# Reading a minibinder interface on ribosomal protein uS7c

An arginine stands out at one end of the binding site on small ribosomal subunit protein uS7c, offering both a positive charge and a long stem to pack against. Beside it lies a largely helical surface bearing tyrosines and other hydrophobic side chains.

Target sequence: MSRRGTAKKKTAKYDPLCRSRLVNMLVNRMMKHGKKSLAYQIFYRAGIDIKQKTEKNPISVLRRAIIRVTPKVVVKTRRKKGKKGKTYKVPIEIKLPQGILLAIRWLLGASRKRSGTNMASQLSSELIDAASKKRGKAIRKKEETHRMAEASRTFAHFR

Starting minibinder, 64 residues: DRELRREVASLFRRAERPGASKDERRALLREGKELLRRAEAQDEFEGAFMAVYLKGRILAYESQ

Predicted structure:
């Protein structure tokens, strides 16, 4: 049925943090309306800005940002058995490949919400903040998710 | 790395010329893919980042 879902998971497990894989994953999530070449151009321009501002390898900055934003646990909503319309939150541990996808989604979402003249500069700023000691919006999203997961463990125990 | 930059710049100047035949377009695409392979073979930041640029340009050229 769907070819796109299959393409995301067909590769054999390698280092999920290898540099070429992370760039491709970011580009695929950034892409809209099949314009993959534009997504590559946006990342390239963001990378030039990262290099100018930090003098660091932009791909290394991306990798560090992803590592710092990657969650280990999330919450999912489940339906209560036999109780229509009733739901509860369950903490779910996630594996590294799925966590990396979430981190990339959060970094891109945070970038889009930044003030700025274009996506390349917004992405550059978010990646720099996420990779450094500063707290970007994506890191705040990860921390909030972890707090919700911890709270849902405690609450589920008391049920 | 300087030589790779010059080869990439030369390739894209030729690729931007209007009126290329189908054979000329195929040859330019092969050159671009070979430059991409050379960039990816480098372990240095410049080669890997040049590969990002080349991938974007190759995809744009293929979609014309």
């Amino acid at each position: 049925m769907s070819r796109r879902g299959t393409a995301k998971k067909k590769t054999a497990k390698y280092d999920p943090l290898c540099r070429s894989r992370l760039v491709n994953m970011l580009v695929n999530r950034m892409m809209k309306h099949g314009k993959k070449s534009l997504a590559y151009q946006i990342f390239y321009r963001a990378g030039i800005d990262i290099k100018q501002k930090t003098e660091k390898n932009p791909i290394s900055v991306l990798r560090r940002a992803i590592i710092r934003v990657t969650p280990k646990v999330v919450v999912k909503t489940r339906r209560k058995k036999g109780k229509k319309g009733k739901t509860y939150k369950v903490p779910i541990e996630i594996k590294l490949p799925q966590g990396i996808l979430l981190a990339i989604r959060w970094l891109l979402g945070a970038s889009r919400k930044r003030s700025g003249t274009n996506m390349a500069s917004q992405l550059s700023s978010e990646l720099i903040d996420a990779a450094s000691k500063k707290r970007g919006k994506a890191i705040r999203k990860k921390e909030e998710t972890h707090r919700m997961a911890e709270a849902s463990r405690t609450f589920a125990h008391f049920r | 790395d300087r030589e790779l930059r010059r080869e990439v710049a030369s390739l894209f100047r030729r690729a931007e010329r209007p009126g290329a035949s189908k054979d000329e377009r195929r040859a330019l695409l092969r050159e671009g893919k070979e430059l991409l392979r050379r960039a990816e073979a480098q372990d240095e930041f410049e080669g890997a980042f040049m590969a990002v640029y080349l991938k974007g340009r190759i995809l744009a050229y293929e979609s014309q």

All structures and binding outcomes here are computational estimates, and none has been measured.

Initially, binder helix 3 lies across the site, with Phe45 at one end, near target Asn57, and Leu59 at the other, near target Lys36. Binder Gln42 and Asp43 make backbone hydrogen bonds with target Arg19. Each step makes one mutation in the reference, meaning the best design so far.

## 1. Y53W

Y53W is expected to give a much weaker binder than the start. Tyr53, on binder helix 3, rests against target Tyr44, whereas the tryptophan variant cannot be placed reliably. The larger ring system may fit this aromatic contact poorly, and tyrosine stays.

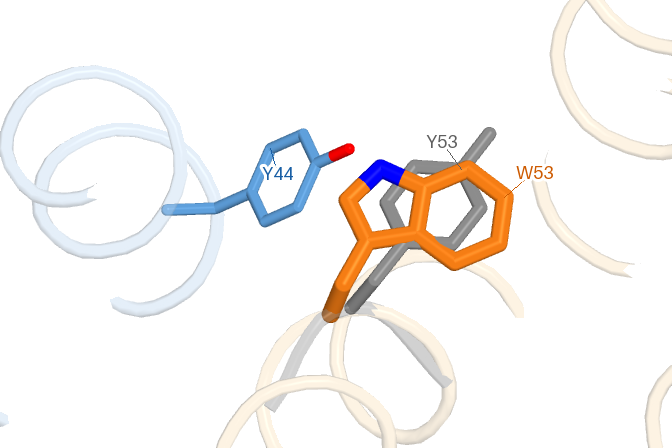
Y53W beside target Tyr44, with the old side chain gray, the new one orange and target residues blue. In every panel, a dashed line is a polar contact in that particular model; the text follows the consensus of the predictions, so the two can differ.

## 2. L59K

L59K comes out far behind in the prediction and is dropped. Binder Leu59 lies against target Lys36, Ser37 and Tyr40, and with lysine no dependable complex emerges. A plausible cost is trading hydrophobic packing for a positive charge beside the target's own lysine.

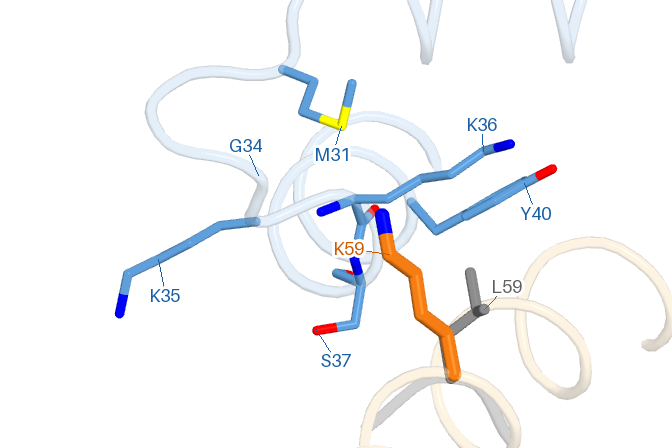
L59K laid onto the reference pose, near target Lys36, Ser37 and Tyr40.

## 3. G56Q

With G56Q, a far weaker binder is expected. Gly56 of binder helix 3 only grazes target Ser37 and Tyr40, and the glutamine variant's placement is uncertain. Glycine, which is retained, probably lets the helix approach more closely than a long side chain would.

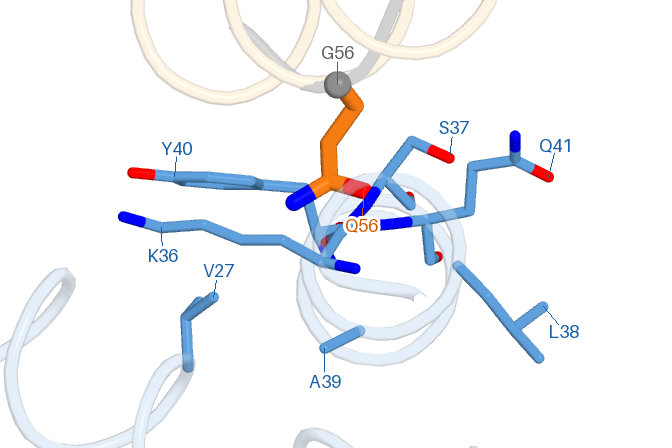
G56Q laid onto the reference pose, near target Ser37, Tyr40 and Gln41.

## 4. V52M

The prediction puts V52M far behind, so valine remains. Binder Val52 sits mid-interface against target Phe43 and Tyr44, while methionine yields no trustworthy arrangement. A short, branched side chain seems to suit these rings better than a long, flexible one.

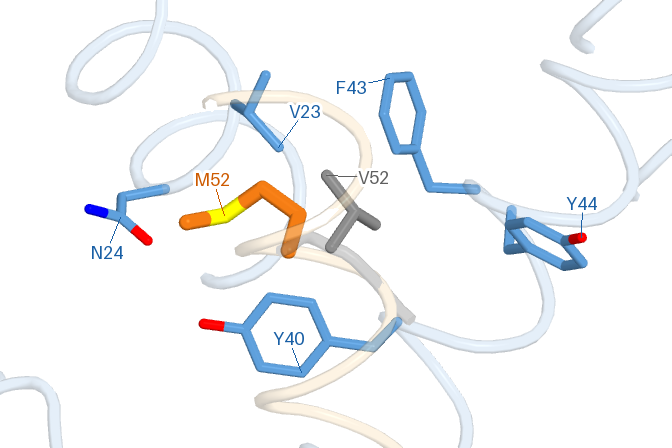
V52M among target Val23, Tyr40, Phe43 and Tyr44.

## 5. K55T

K55T is expected to make a much weaker binder and is set aside. Lys55, on binder helix 3, leans on target Tyr40; the threonine variant has no clear docking position. Threonine may be too short to reach the ring, and it is generally less suited to helices.

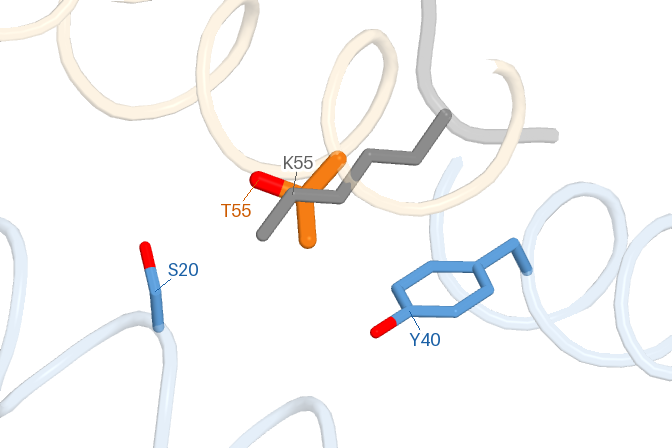
K55T with target Ser20 and Tyr40.

## 6. E44D

E44D comes out far ahead in the prediction and becomes the reference. Glu44, in the binder loop before helix 3, has no lasting target contact, and Asp44 merely brushes target Arg19. Elsewhere, binder Ala48 gains packing against target Ile59.

These small changes hardly explain so large a gain. Aspartate often stabilizes the beginning of a helix, so it may help seat helix 3.

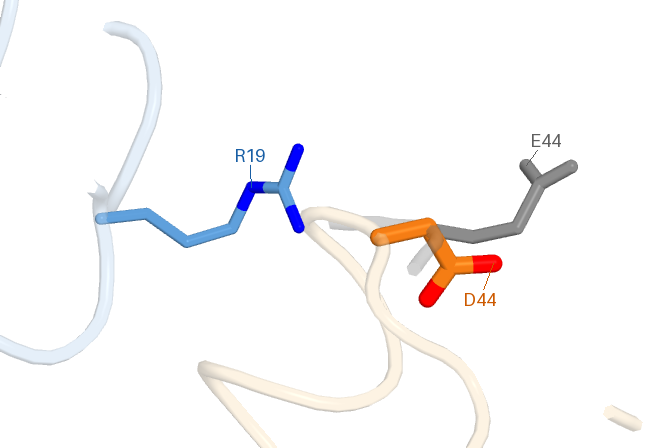
E44D near target Arg19, with the old binder laid onto the new pose.

## 7. L11F

Added to the E44D reference, L11F falls far behind in the prediction and is not kept. Leu11, in binder helix 1, makes no consistent contact with the target, yet the variant cannot be docked with confidence. The contacts offer no explanation.

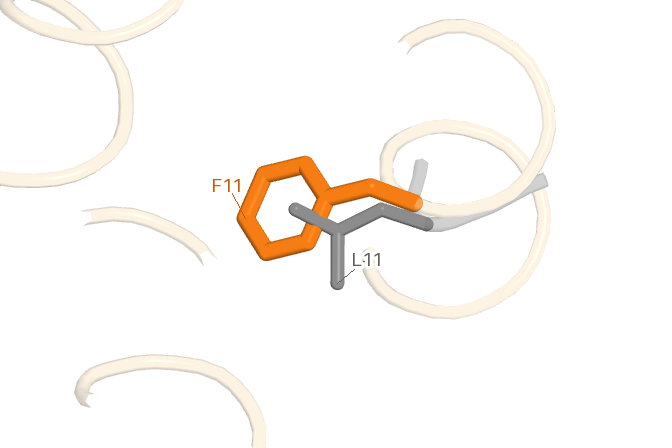
L11F laid onto the reference pose, with no target residue close enough to draw.

## 8. F45D

F45D is expected to give a stronger binder. At the start of binder helix 3, Phe45 now touches target Arg19, Asn57, Ile59, Ser60 and Arg63. Asp45 preserves the backbone hydrogen bond to Asn57 and the packing against Asn57 and Ile59, while forming salt bridges with Arg19 and Arg63.

A carboxylate appears to complement this positive patch better than an aromatic ring does. The reference now carries E44D and F45D.

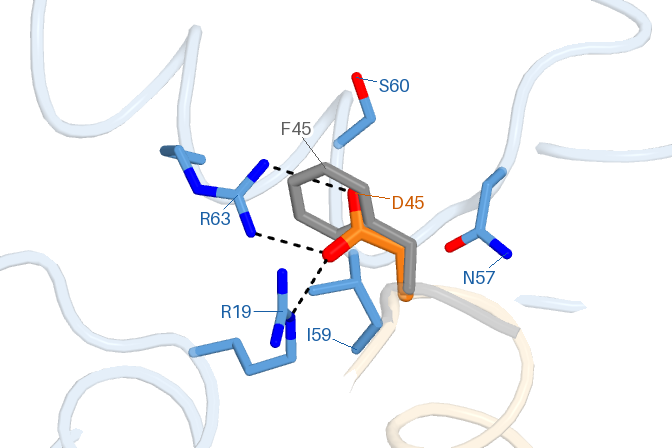
F45D among target Arg19, Asn57, Ile59, Ser60 and Arg63.

## 9. D44Y

D44Y lands far behind in the prediction, and Asp44 stays. Either side chain in this binder loop only skims target Arg19, but the neighbors change. Binder Asp43 loses its salt bridge to Arg19, and binder Asp45 loses its bridge to target Arg63, though it gains packing against Arg19. This suggests that Asp44 helps position the acids around it.

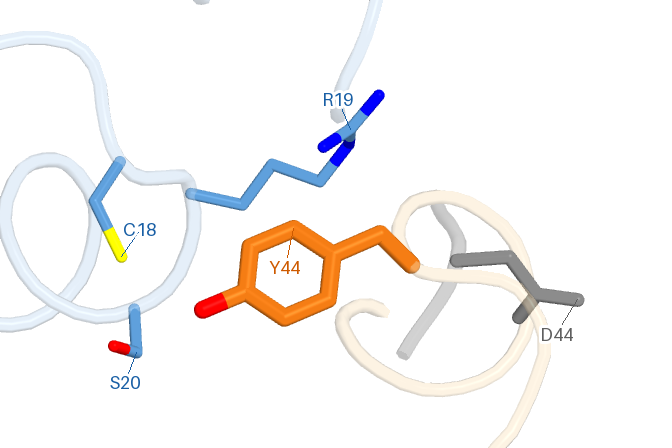
D44Y near target Cys18, Arg19 and Ser20.

## 10. F49V

A much weaker binder is expected from F49V, which is discarded. Phe49, on binder helix 3, spans target Tyr44, Gly47, Ile48, Pro58 and Ile59. With valine the binding mode is unresolved, probably because so small a side chain cannot cover this hydrophobic patch.

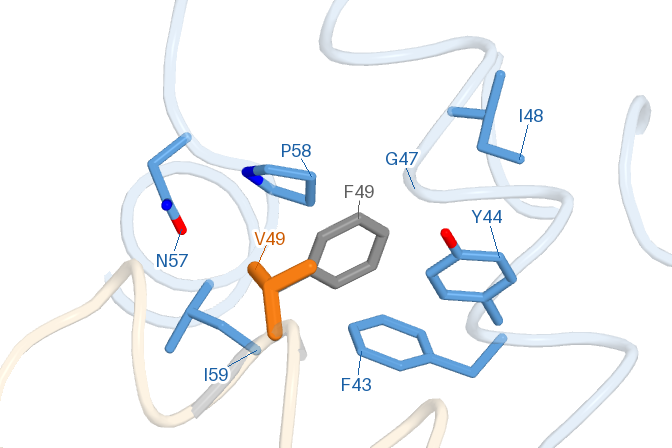
F49V facing target Tyr44, Gly47, Ile48, Pro58 and Ile59.

## 11. L11F

On the reference carrying E44D and F45D, L11F comes out ahead in the prediction and is carried forward. Neither leucine nor phenylalanine at this helix 1 position steadily touches the target, so any benefit is presumably indirect, perhaps through the binder's own packing.

Only F45D separates this variant from that of step 7. The contacts do not explain the reversal, but it shows that a mutation's predicted effect can depend on the rest of the sequence.

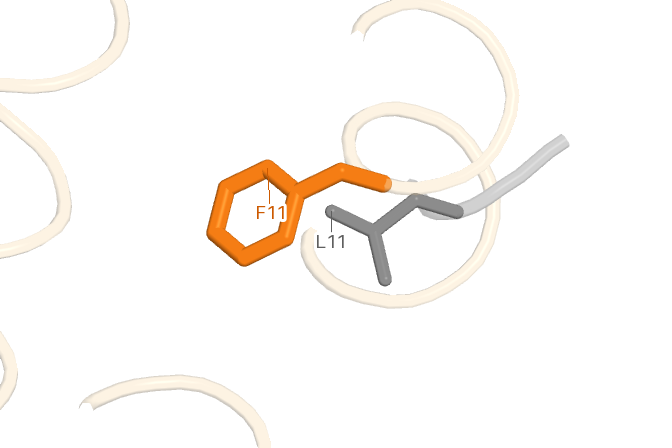
L11F, with no target residue near enough to be shown.

## 12. K55L

K55L is expected to be a far weaker binder than the new reference. Binder Lys55 still lies against target Tyr40, and leucine leaves the complex poorly defined. Hydrophobicity alone seems insufficient to replace lysine's reach or charge, so lysine is kept.

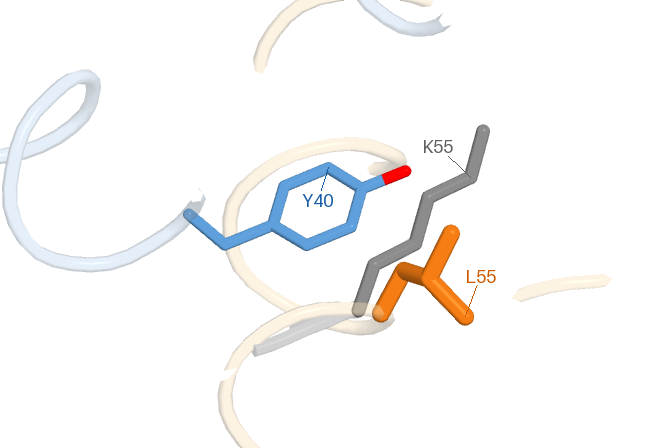
K55L beside target Tyr40.

## 13. L59K

L59K, made on the current reference, again finishes far behind in the prediction. Binder Leu59 has the same target partners, Lys36, Ser37 and Tyr40, and the variant again lacks a credible placement. Leucine stays, as the intervening mutations apparently do nothing to accommodate a charge here.

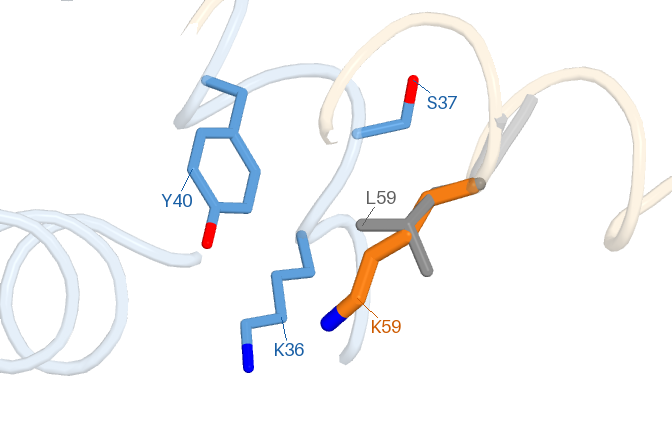
L59K overlaid on the reference pose, beside target Lys36, Ser37 and Tyr40.

## 14. A60G

A60G comes out about level in the prediction, leaving the reference unchanged. Late in binder helix 3, alanine and glycine both make only glancing contact with target Ser37. The methyl group seems to contribute little.

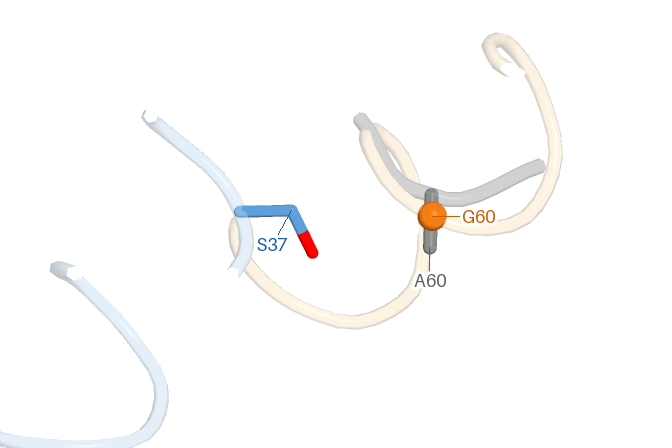
A60G near target Ser37.

## 15. Y53M

Y53M is expected to yield a much weaker binder and is not adopted. Binder Met53 still meets target Tyr44, as Tyr53 does, so keeping a contact does not guarantee its quality. Together with step 1, this suggests a need for a flat ring of about tyrosine's size, or for its hydroxyl.

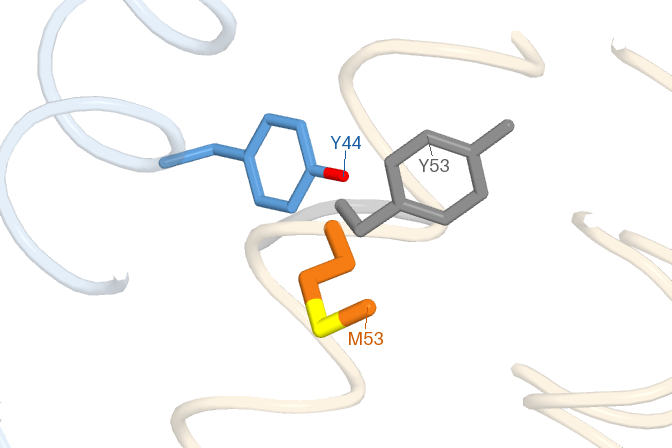
Y53M against target Tyr44.

## 16. A48F

In the prediction, A48F ends up far behind, so alanine remains. Ala48, on binder helix 3, tucks against target Arg19 and Ile59, and the phenylalanine variant finds no convincing fit. There is probably too little room for a ring.

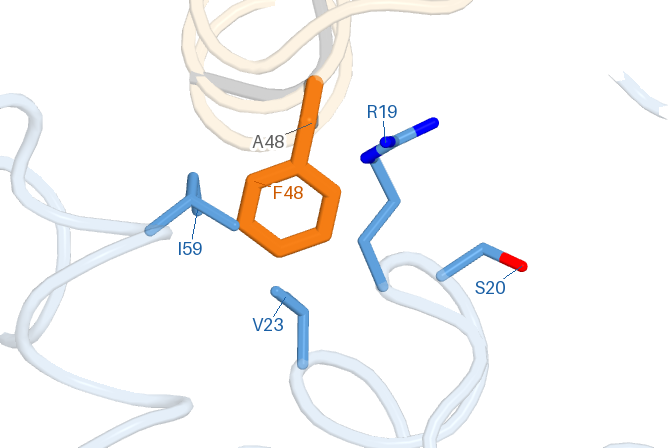
A48F laid onto the reference pose, among target Arg19, Ser20, Val23 and Ile59.

## 17. K55F

K55F is expected to produce a far weaker binder and is left out. Phenylalanine could in principle stack on target Tyr40, the partner of binder Lys55, but no reliable complex results. Since threonine and leucine also fare badly, lysine's combination of length, flexibility and charge may be what matters.

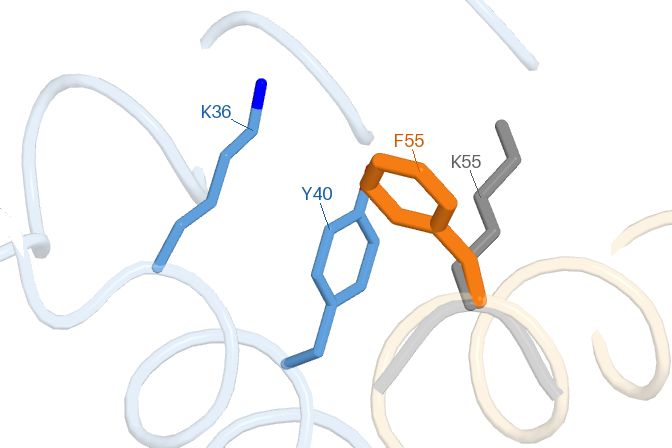
K55F laid onto the reference pose, near target Lys36 and Tyr40.

## What this target wants from a binder

The best design overall carries L11F, E44D and F45D, and is expected to be a much stronger binder than the start. Its interface is modelled with confidence.

Final sequence: DRELRREVASFFRRAERPGASKDERRALLREGKELLRRAEAQDDDEGAFMAVYLKGRILAYESQ

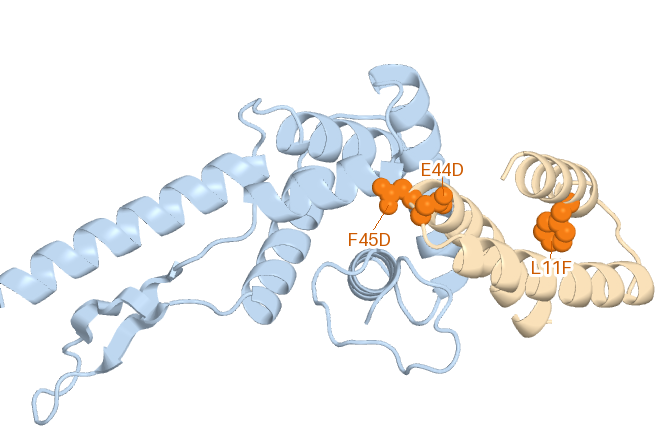
The whole final complex, with the target pale blue, the binder pale orange and the side chains changed by L11F, E44D and F45D as orange spheres.

At the start of binder helix 3, the predictions favor short acidic side chains. Asp43 pairs with target Arg19, Asp45 pairs with target Arg19 and Arg63, and Asp44 seems to support them. Away from the interface, binder Phe11 is favored only in the variant that also has Asp45.

Along the helix, they favor closely matched packing: aromatic Phe49 over the patch around target Ile48, compact Val52 against target Val23, Tyr40, Phe43 and Tyr44, and Tyr53 on target Tyr44. Long, flexible Lys55 and hydrophobic Leu59 both meet target Tyr40. Small residues are preferred at binder Ala48 and at Gly56, whose backbone hydrogen bonds to target Ser37.

The predictions argue against bulk at binder positions 48 and 56, a longer side chain at 44 or 52, a smaller one at 49, a positive charge at 59, and every tested replacement for Tyr53 and Lys55.